Student: The target is antibiotic biosynthesis monooxygenase from a Nitrospinota bacterium: MYIVMNRFQVAEGREGEFEEIWRTRDSYLKEVDGFREFNLLRGEGGDFISHTIWESKSAFEGWVGSDAFHKAHSRASETPPDIFAGPAKVSMYDVLMTQTK

The starting nanobody, numbered sequentially, is: DVQLVESGGGVVQPGGSLRLSCVASGYLNFFIDYGWYRQAPGKEREKVAHINYYGIAEYADSAKGRFTISRDESKNTVYLQMNSLRPEDTAAYYCRAELGYRKTDYWGQGTLVTVSS

Predicted structure:
């Protein structure tokens, strides 16, 4: 399994606006082969992570080249740039061990 | 606003190499895709290479196997490594930034590459 995280720093007082943008955004991820799970995570101090789980790195790369990816990005247009306190960062990891209950 | 400054152009002989750099500055708080374009005298500007926020690269047929686009997020810099240069690669080379969710494009002023025997 492969995990991709996009980490955002949201400006103080703009957190609710950021959450609404994600809540109202069209996502075609459920249509994507090898997609497993999406979580939007809220931390303290304006810290947010979009967290995705994929069957493999190849599945993720297939999504980036897909119509679903194109649709999601062609419709994202109205996030005010001043909503962020700093640059977004991407982290990508192979999963070495999984434990479930 | 985003500003882009290209560098690394120059004069080289056929078969030579150059590495172009493009430093981005300004409000970079979105996903950013980068591209390199070129325009030879009397020709239309054409895409050479593209690299998305996840680091996945695409190339025009004329560049495949000879050029490599890469990005360094710690320096807000995108590179074009150009190998096995040919006279037909002579052009002004332009860096383009596309901000993801906003679909806003920014262009650098360009850097000249001349390949001559």
């Amino acid at each position: 399994m492969y995990i991709v995280m996009n980490r955002f720093q949201v400006a103080e007082g703009r957190e609710g606006e950021f959450e609404e943008i994600w809540r109202t955004r069209d996502s075609y991820l459920k249509e994507v082969d090898g997609f497993r799970e999406f979580n939007l995570l809220r931390g303290e101090g304006g810290d947010f992570i979009s967290h995705t789980i994929w069957e493999s790195k190849s599945a993720f790369e297939g999504w980036v080249g897909s119509d679903a990816f194109h649709k999601a990005h062609s419709r994202a247009s109205e996030t005010p740039p001043d909503i962020f306190a700093g640059p977004a960062k991407v982290s990508m990891y192979d999963v070495l061990m999984t434990q479930t209950k | 606003d985003v500003q882009l400054v290209e560098s690394g152009g120059g004069v080289v002989q056929p078969g030579g190499s150059l590495r172009l750099s493009c430093v981005a500055s300004g409000y970079l708080n979105f996903f950013i895709d980068y591209g390199w374009y070129r325009q030879a005298p009397g020709k239309e500007r054409e895409k050479v290479a593209h690299i998305n926020y996840y680091g996945i690269a695409e190339y025009a047929d004329s560049a495949k196997g000879r050029f490599t686009i890469s990005r360094d997020e710690s320096k807000n810099t995108v590179y074009l490594q150009m190998n096995s240069l040919r006279p037909e690669d002579t052009a002004a080379y332009y860096c383009r930034a596309e901000l993801g969710y906003r679909k806003t494009d920014y262009w650098g002023q360009g850097t000249l590459v001349t390949v001559s025997s």

Tutor: All structures and binding changes here come from computer prediction, not from experiment.

Student: The binder's Arg102, in CDR3, grazes the target's Ser77 and Pro81. How would you categorise Arg102Phe?

Tutor: As affinity-reducing, in the prediction. The design has no reliable pose, but this loop edge may suit a flexible, polar side chain better than a rigid ring.

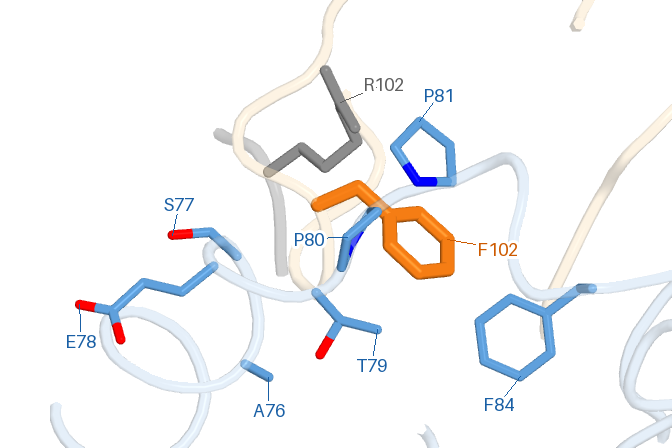
Arg102Phe near target Ser77 and Pro81, with the old side chain gray, the new one orange and target residues blue. Here and below, any dashes link polar atoms that lie close in one sampled model; the description keeps to bonds found in a majority of the models.

Student: In CDR1, Asn29 hydrogen-bonds to the target's Phe84 backbone and lies against Gly86, while Phe31 rests on target Asn6 and Phe8. What is the impact of Asn29Phe/Phe31Gln?

Tutor: Predicted binding strength is essentially unaffected. The pose is uncertain, and one mutation could be masking the other.

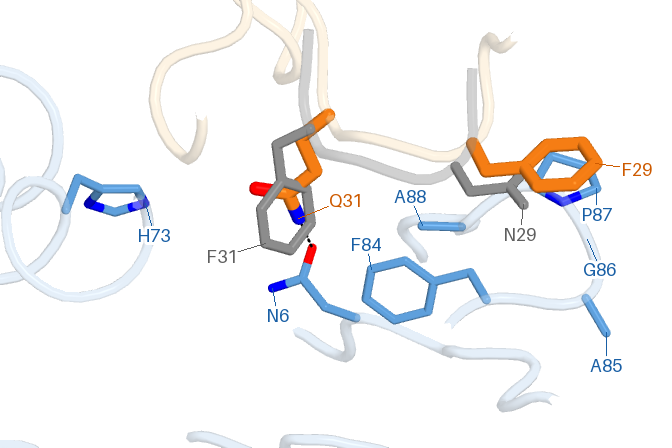
Asn29Phe/Phe31Gln near target Asn6, Phe84 and Gly86.

Student: Ile56, in CDR2, sits against the target's helical Val64. Is Ile56His predicted to strengthen or weaken binding?

Tutor: To weaken it. No clear pose emerges, but a polar imidazole is probably a poorer partner for valine than an aliphatic chain.

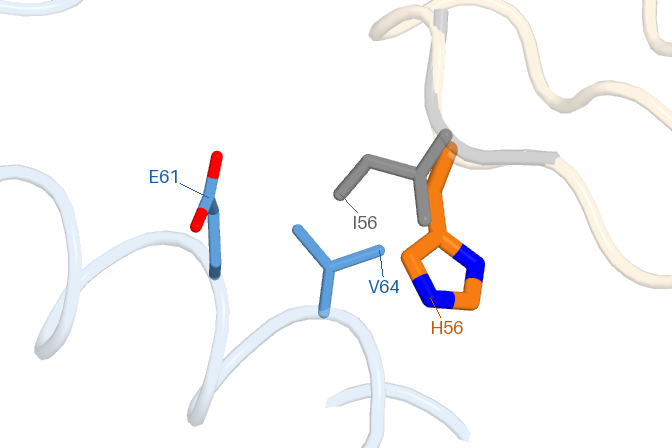
Ile56His, overlaid on the template's pose, near target Glu61 and Val64.

Student: Tyr54, also in CDR2, nestles among target Val4, Asn6, Phe60, Val64, Phe69 and Val90, hydrogen-bonding to Asn6. Is Tyr54Trp a gain-of-affinity mutation?

Tutor: No, it reduces predicted affinity. The placement is unreliable, but indole may fit this largely hydrophobic pocket poorly, and it lacks tyrosine's hydroxyl.

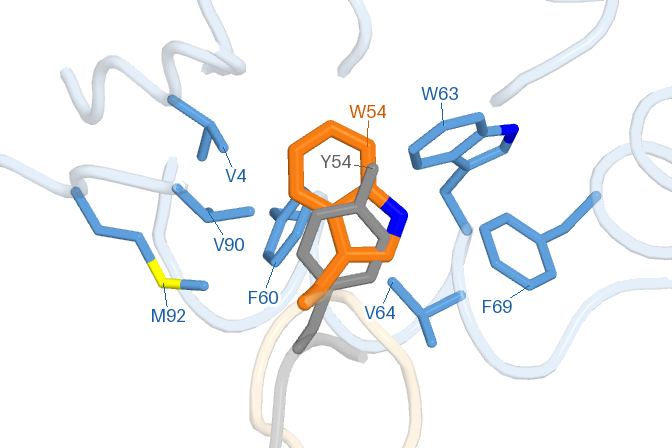
Tyr54Trp among target Val4, Phe60, Val64, Phe69 and Val90.

Student: Suppose Leu28Met/Tyr54His were introduced, changing that pocket residue and a CDR1 leucine that brushes target Pro87?

Tutor: Binding is expected to weaken, and the pose is unresolved. I suspect the smaller, more polar histidine fills the pocket less well, though Met28 could contribute.

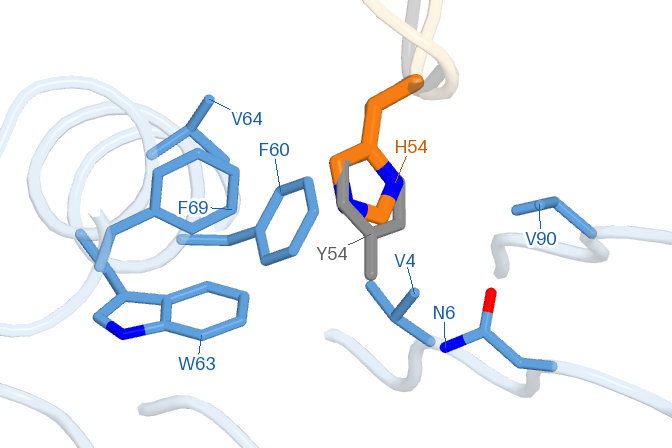
Tyr54His, overlaid on the template's pose, near target Asn6, Phe60 and Val90.

Student: Phe30, in CDR1, leans on target Thr79 and Phe84, and Arg102 skims Ser77 and Pro81. How would you classify Phe30Leu/Arg102Leu?

Tutor: As affinity-reducing, computationally, with no dependable structure. Losing the aromatic contact could matter, but so could another hydrophobic replacement for Arg102.

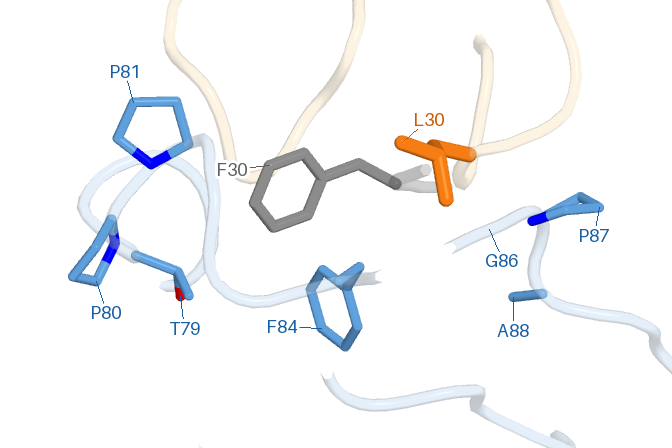
Phe30Leu near target Thr79, Pro81 and Phe84.

Student: Tyr101, in CDR3, lightly touches the target loop from Ala76 to Thr79, next to Arg102's contacts with Ser77 and Pro81. What does Tyr101Val/Arg102Tyr do?

Tutor: Predicted binding strength decreases. The geometry is uncertain, and either the smaller residue at 101 or the lost arginine might be responsible.

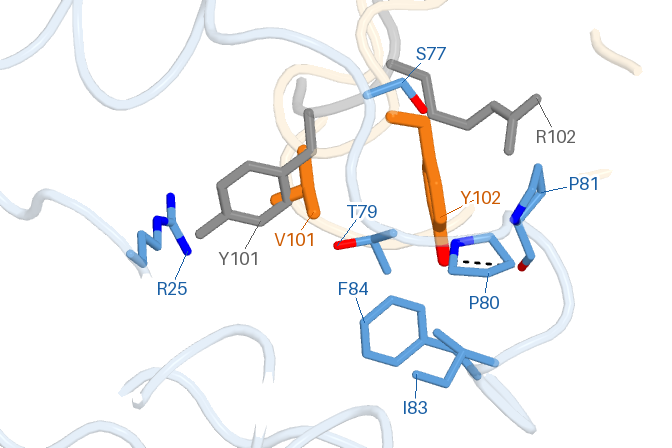
Tyr101Val/Arg102Tyr near target Ser77, Thr79 and Pro81.

Student: Phe31 rests on the target's strand residues Asn6 and Phe8. Would Phe31Met strengthen or weaken binding?

Tutor: Neither; predicted binding stays about the same. Methionine may be an adequate hydrophobic substitute, although the pose is doubtful. The starting design remains the template.

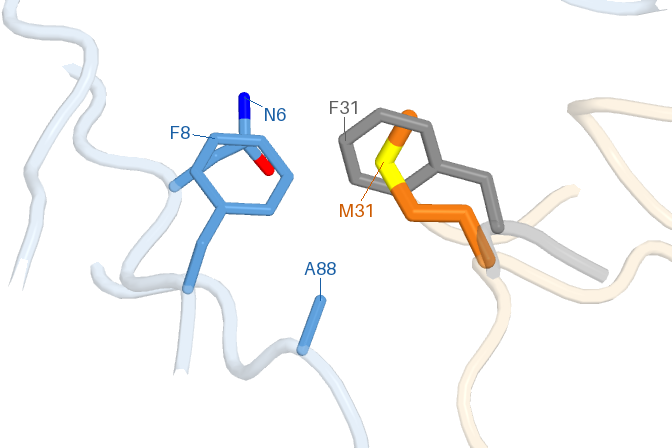
Phe31Met near target Asn6, Phe8 and Ala88.

Student: Tyr53, in CDR2, hydrogen-bonds to the backbone of target Ala88 and Lys89 and contacts Val90. Is Tyr53Trp a gain-of-affinity mutation?

Tutor: Yes, predicted affinity improves, and this becomes the template. Trp53 lies along all three residues and hydrogen-bonds to target Asn6. The binder's Asn29 also gains a backbone-to-backbone hydrogen bond with Ala88, and its Tyr54 reaches target Met92. The broader ring probably covers the strand better while still offering a hydrogen-bond donor.

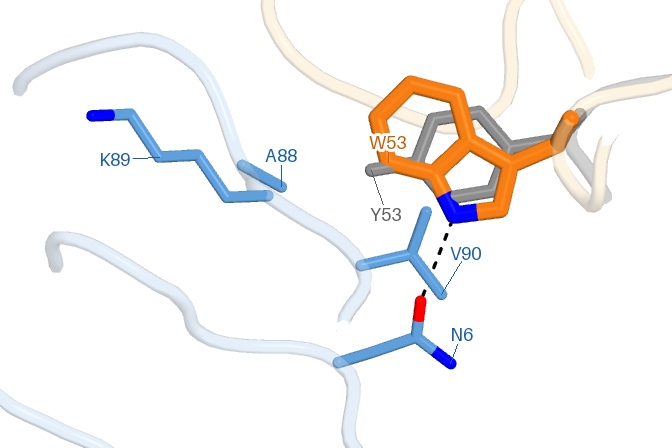
Tyr53Trp beside target Asn6, Ala88, Lys89 and Val90.

Student: Asn29 now sits against target Phe84, with that backbone bond to Ala88. Suppose we introduce Asn29Tyr?

Tutor: Binding is expected to weaken greatly, with no trustworthy pose. A ring may crowd the loop in this template. Phenylalanine was tolerated here earlier, but alongside Gln31 and before Trp53, so context may matter.

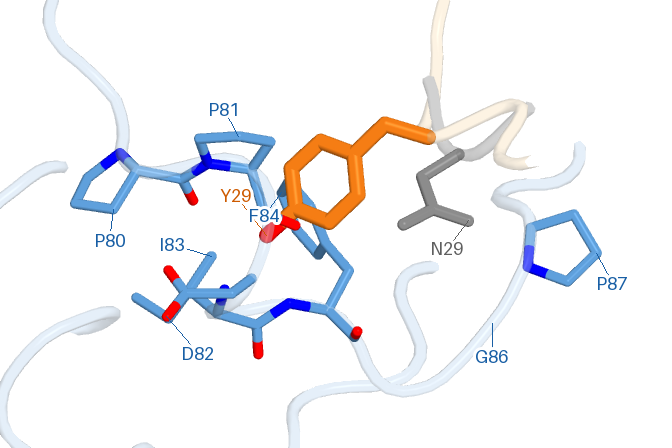
Asn29Tyr, overlaid on the template's pose, near target Phe84, Gly86 and Pro87.

Student: Tyr101 now rests on target Thr79. Where does Tyr101Gly fall?

Tutor: It is strongly affinity-reducing in the prediction, and the binder cannot be placed reliably. Glycine removes the side chain and probably loosens CDR3.

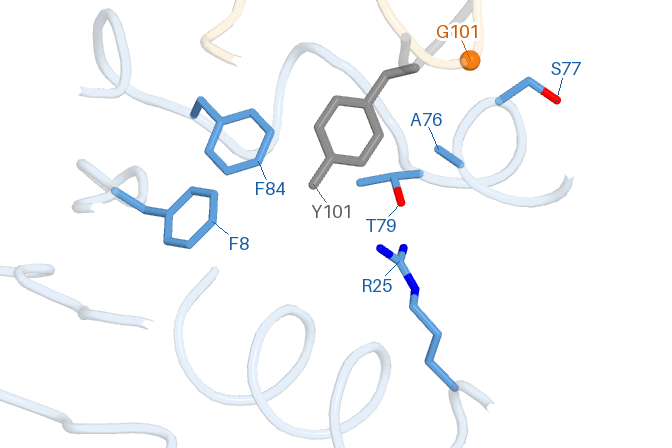
Tyr101Gly, overlaid on the template's pose, near target Arg25, Thr79 and Phe84.

Student: In this template, Phe31 contacts target His73 and Tyr101 contacts Thr79. What is the impact of Phe31Met/Tyr101Trp?

Tutor: Predicted binding strength increases, giving a new template. Met31 settles on target Asn6 and Phe8, while Trp101 reaches Phe8, Phe18, Trp22, Arg25, Thr79 and Phe84. The binder's Tyr27 and Asn29 gain hydrogen bonds to the Phe84 backbone, and Asn29 meets Pro87. Burying indole among aromatics is a plausible explanation, especially as Phe31Met was neutral earlier, but Trp101 is not assessed alone.

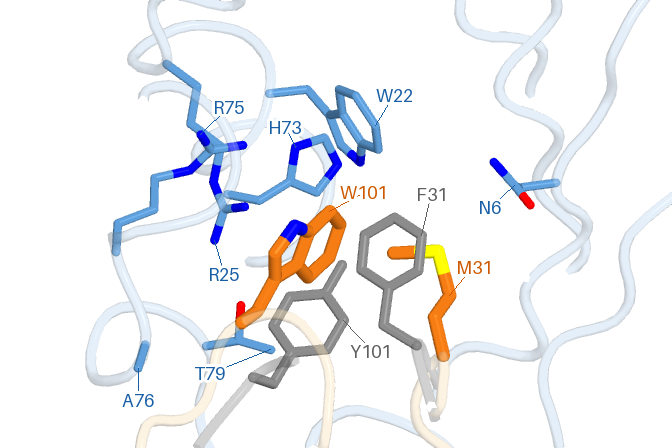
Phe31Met/Tyr101Trp near target Asn6, Trp22, Arg25 and Thr79.

Student: Tyr27, in CDR1, lies on target Pro81 and hydrogen-bonds to the backbone there and at Phe84. Does Tyr27Arg strengthen or weaken binding?

Tutor: It is predicted to weaken it. Arg27 only grazes Pro81, and the binder's Asn29 loses its Phe84 hydrogen bond and its contacts with Gly86 and Pro87. Binder Phe30 picks up target Asn6, Phe8 and Ala88, apparently without compensating. Tyrosine's ring and hydroxyl probably hold CDR1 in position.

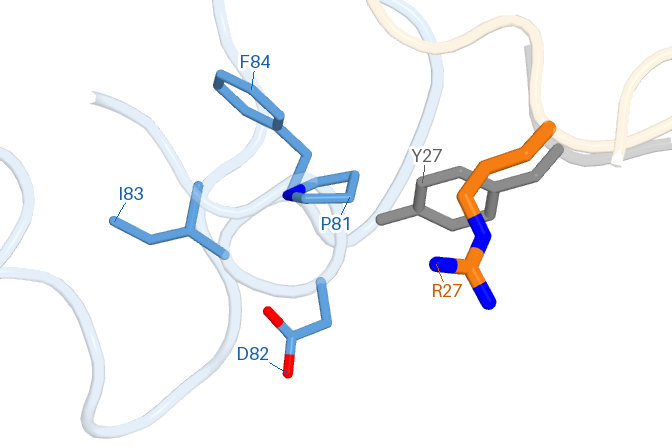
Tyr27Arg beside target Pro81, Asp82 and Phe84.

Student: Thr104, in CDR3, has no consistent contact with the target. Is Thr104Lys a gain-of-affinity mutation?

Tutor: No, predicted affinity is about unchanged. Lysine finds no lasting partner either, so its charge probably matters little.

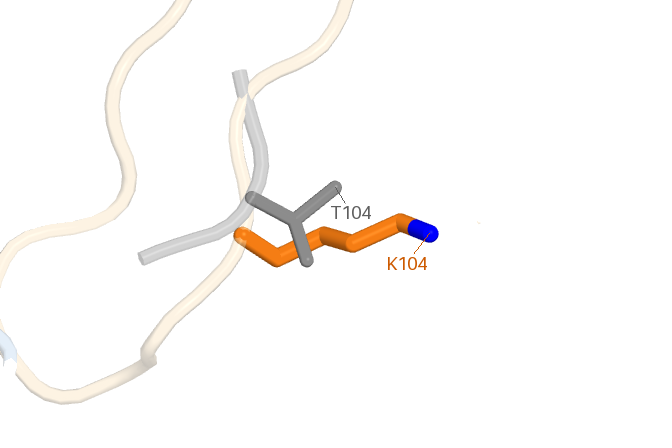
Thr104Lys, with no target residue close enough to draw.

Student: Gly100, also in CDR3, likewise lacks a stable target contact. What would happen with Gly100Leu?

Tutor: Binding is expected to improve, and this becomes the template. Leu100 merely brushes target His73, which hardly explains the gain. Replacing glycine may steady the loop beside Trp101.

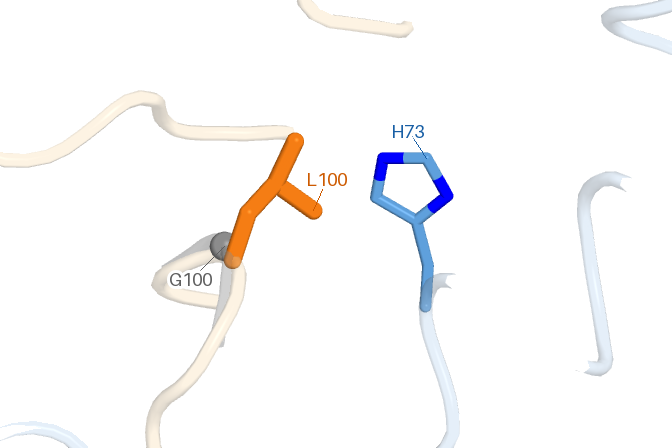
Gly100Leu near target His73.

Student: Tyr54 still occupies the pocket of target Val4, Phe60, Val64, Phe69 and Val90, bonded to Asn6. How would you categorise Tyr54Pro?

Tutor: As sharply affinity-reducing, by prediction, with no settled pose. Proline lacks both the reach and the hydroxyl, and may distort CDR2. Together with the tryptophan and histidine designs, this suggests a pocket matched to tyrosine.

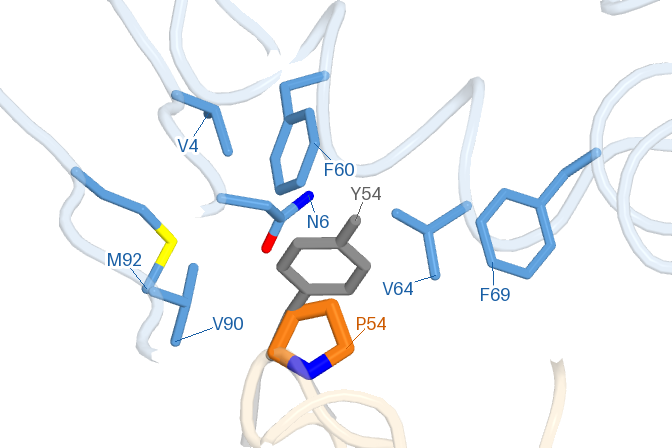
Tyr54Pro, overlaid on the template's pose, near target Val4, Asn6 and Phe69.

Student: Neither Ala57 in CDR2 nor Thr104 keeps in touch with the target. What is the effect of Ala57Ile/Thr104Lys?

Tutor: Predicted binding strength is largely unaffected, so the template stays. Neither new side chain engages the target consistently, which probably explains it.

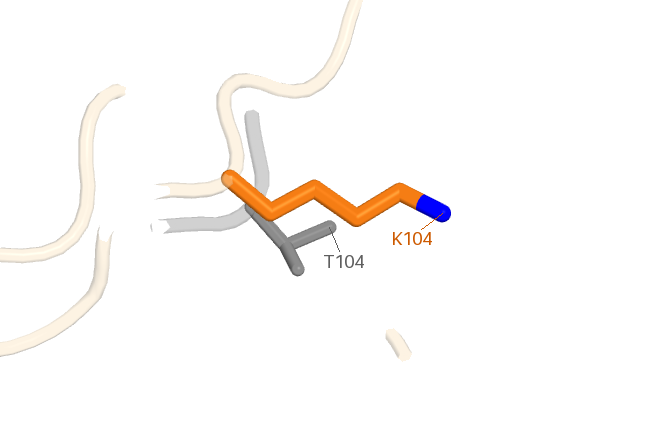
Thr104Lys, with no target residue within drawing range.

Student: Asn29 now lies along target Phe84, Gly86 and Pro87, hydrogen-bonding to the Phe84 backbone and, through its own backbone, to Ala88. Would Asn29Arg strengthen or weaken binding?

Tutor: It is predicted to weaken it greatly. The binder shifts, Arg29 only just reaches target His70, and binder Lys103 loses contact with target Ala76. A long, charged chain probably cannot reproduce asparagine's close fit in this template.

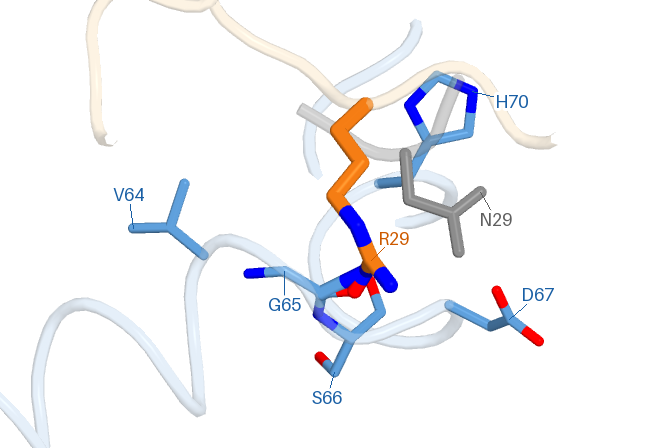
Asn29Arg, with the old binder overlaid on the new pose, near target Asp67 and His70.

Student: Which design is best overall?

Tutor: Phe31Met/Tyr53Trp/Gly100Leu/Tyr101Trp has a confidently modelled interface and far better predicted binding than the start. Its sequence is: DVQLVESGGGVVQPGGSLRLSCVASGYLNFMIDYGWYRQAPGKEREKVAHINWYGIAEYADSAKGRFTISRDESKNTVYLQMNSLRPEDTAAYYCRAELLWRKTDYWGQGTLVTVSS

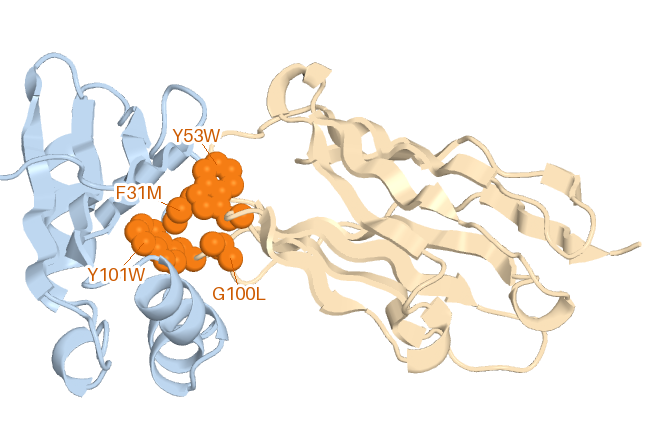
The final complex, with the target pale blue, the binder pale orange and side chains that differ from the start as orange spheres.

Student: What does this target want from a binder?

Tutor: The predictions favor aromatic anchors that also make hydrogen bonds. In CDR2, that means Tyr54 in the hydrophobic pocket and Trp53 along target Ala88 to Val90, both bonded to target Asn6, with aliphatic Ile56 against Val64.

In CDR3, they favor Trp101 against target Phe8, Phe18, Trp22 and Arg25, with leucine over glycine at 100. Arg102 finally hydrogen-bonds to the target's Thr79 backbone, and is worth keeping.

In CDR1, Tyr27, Phe30 and compact, polar Asn29 grip the target loop around Phe84, while methionine or phenylalanine serves at 31.

The predictions argue against replacing Tyr54, shrinking 101, putting hydrophobic residues at 102, histidine at 56, arginine at 27, or tyrosine or arginine at 29. The mutations tried at 57 and 104, away from the contacts, make little predicted difference.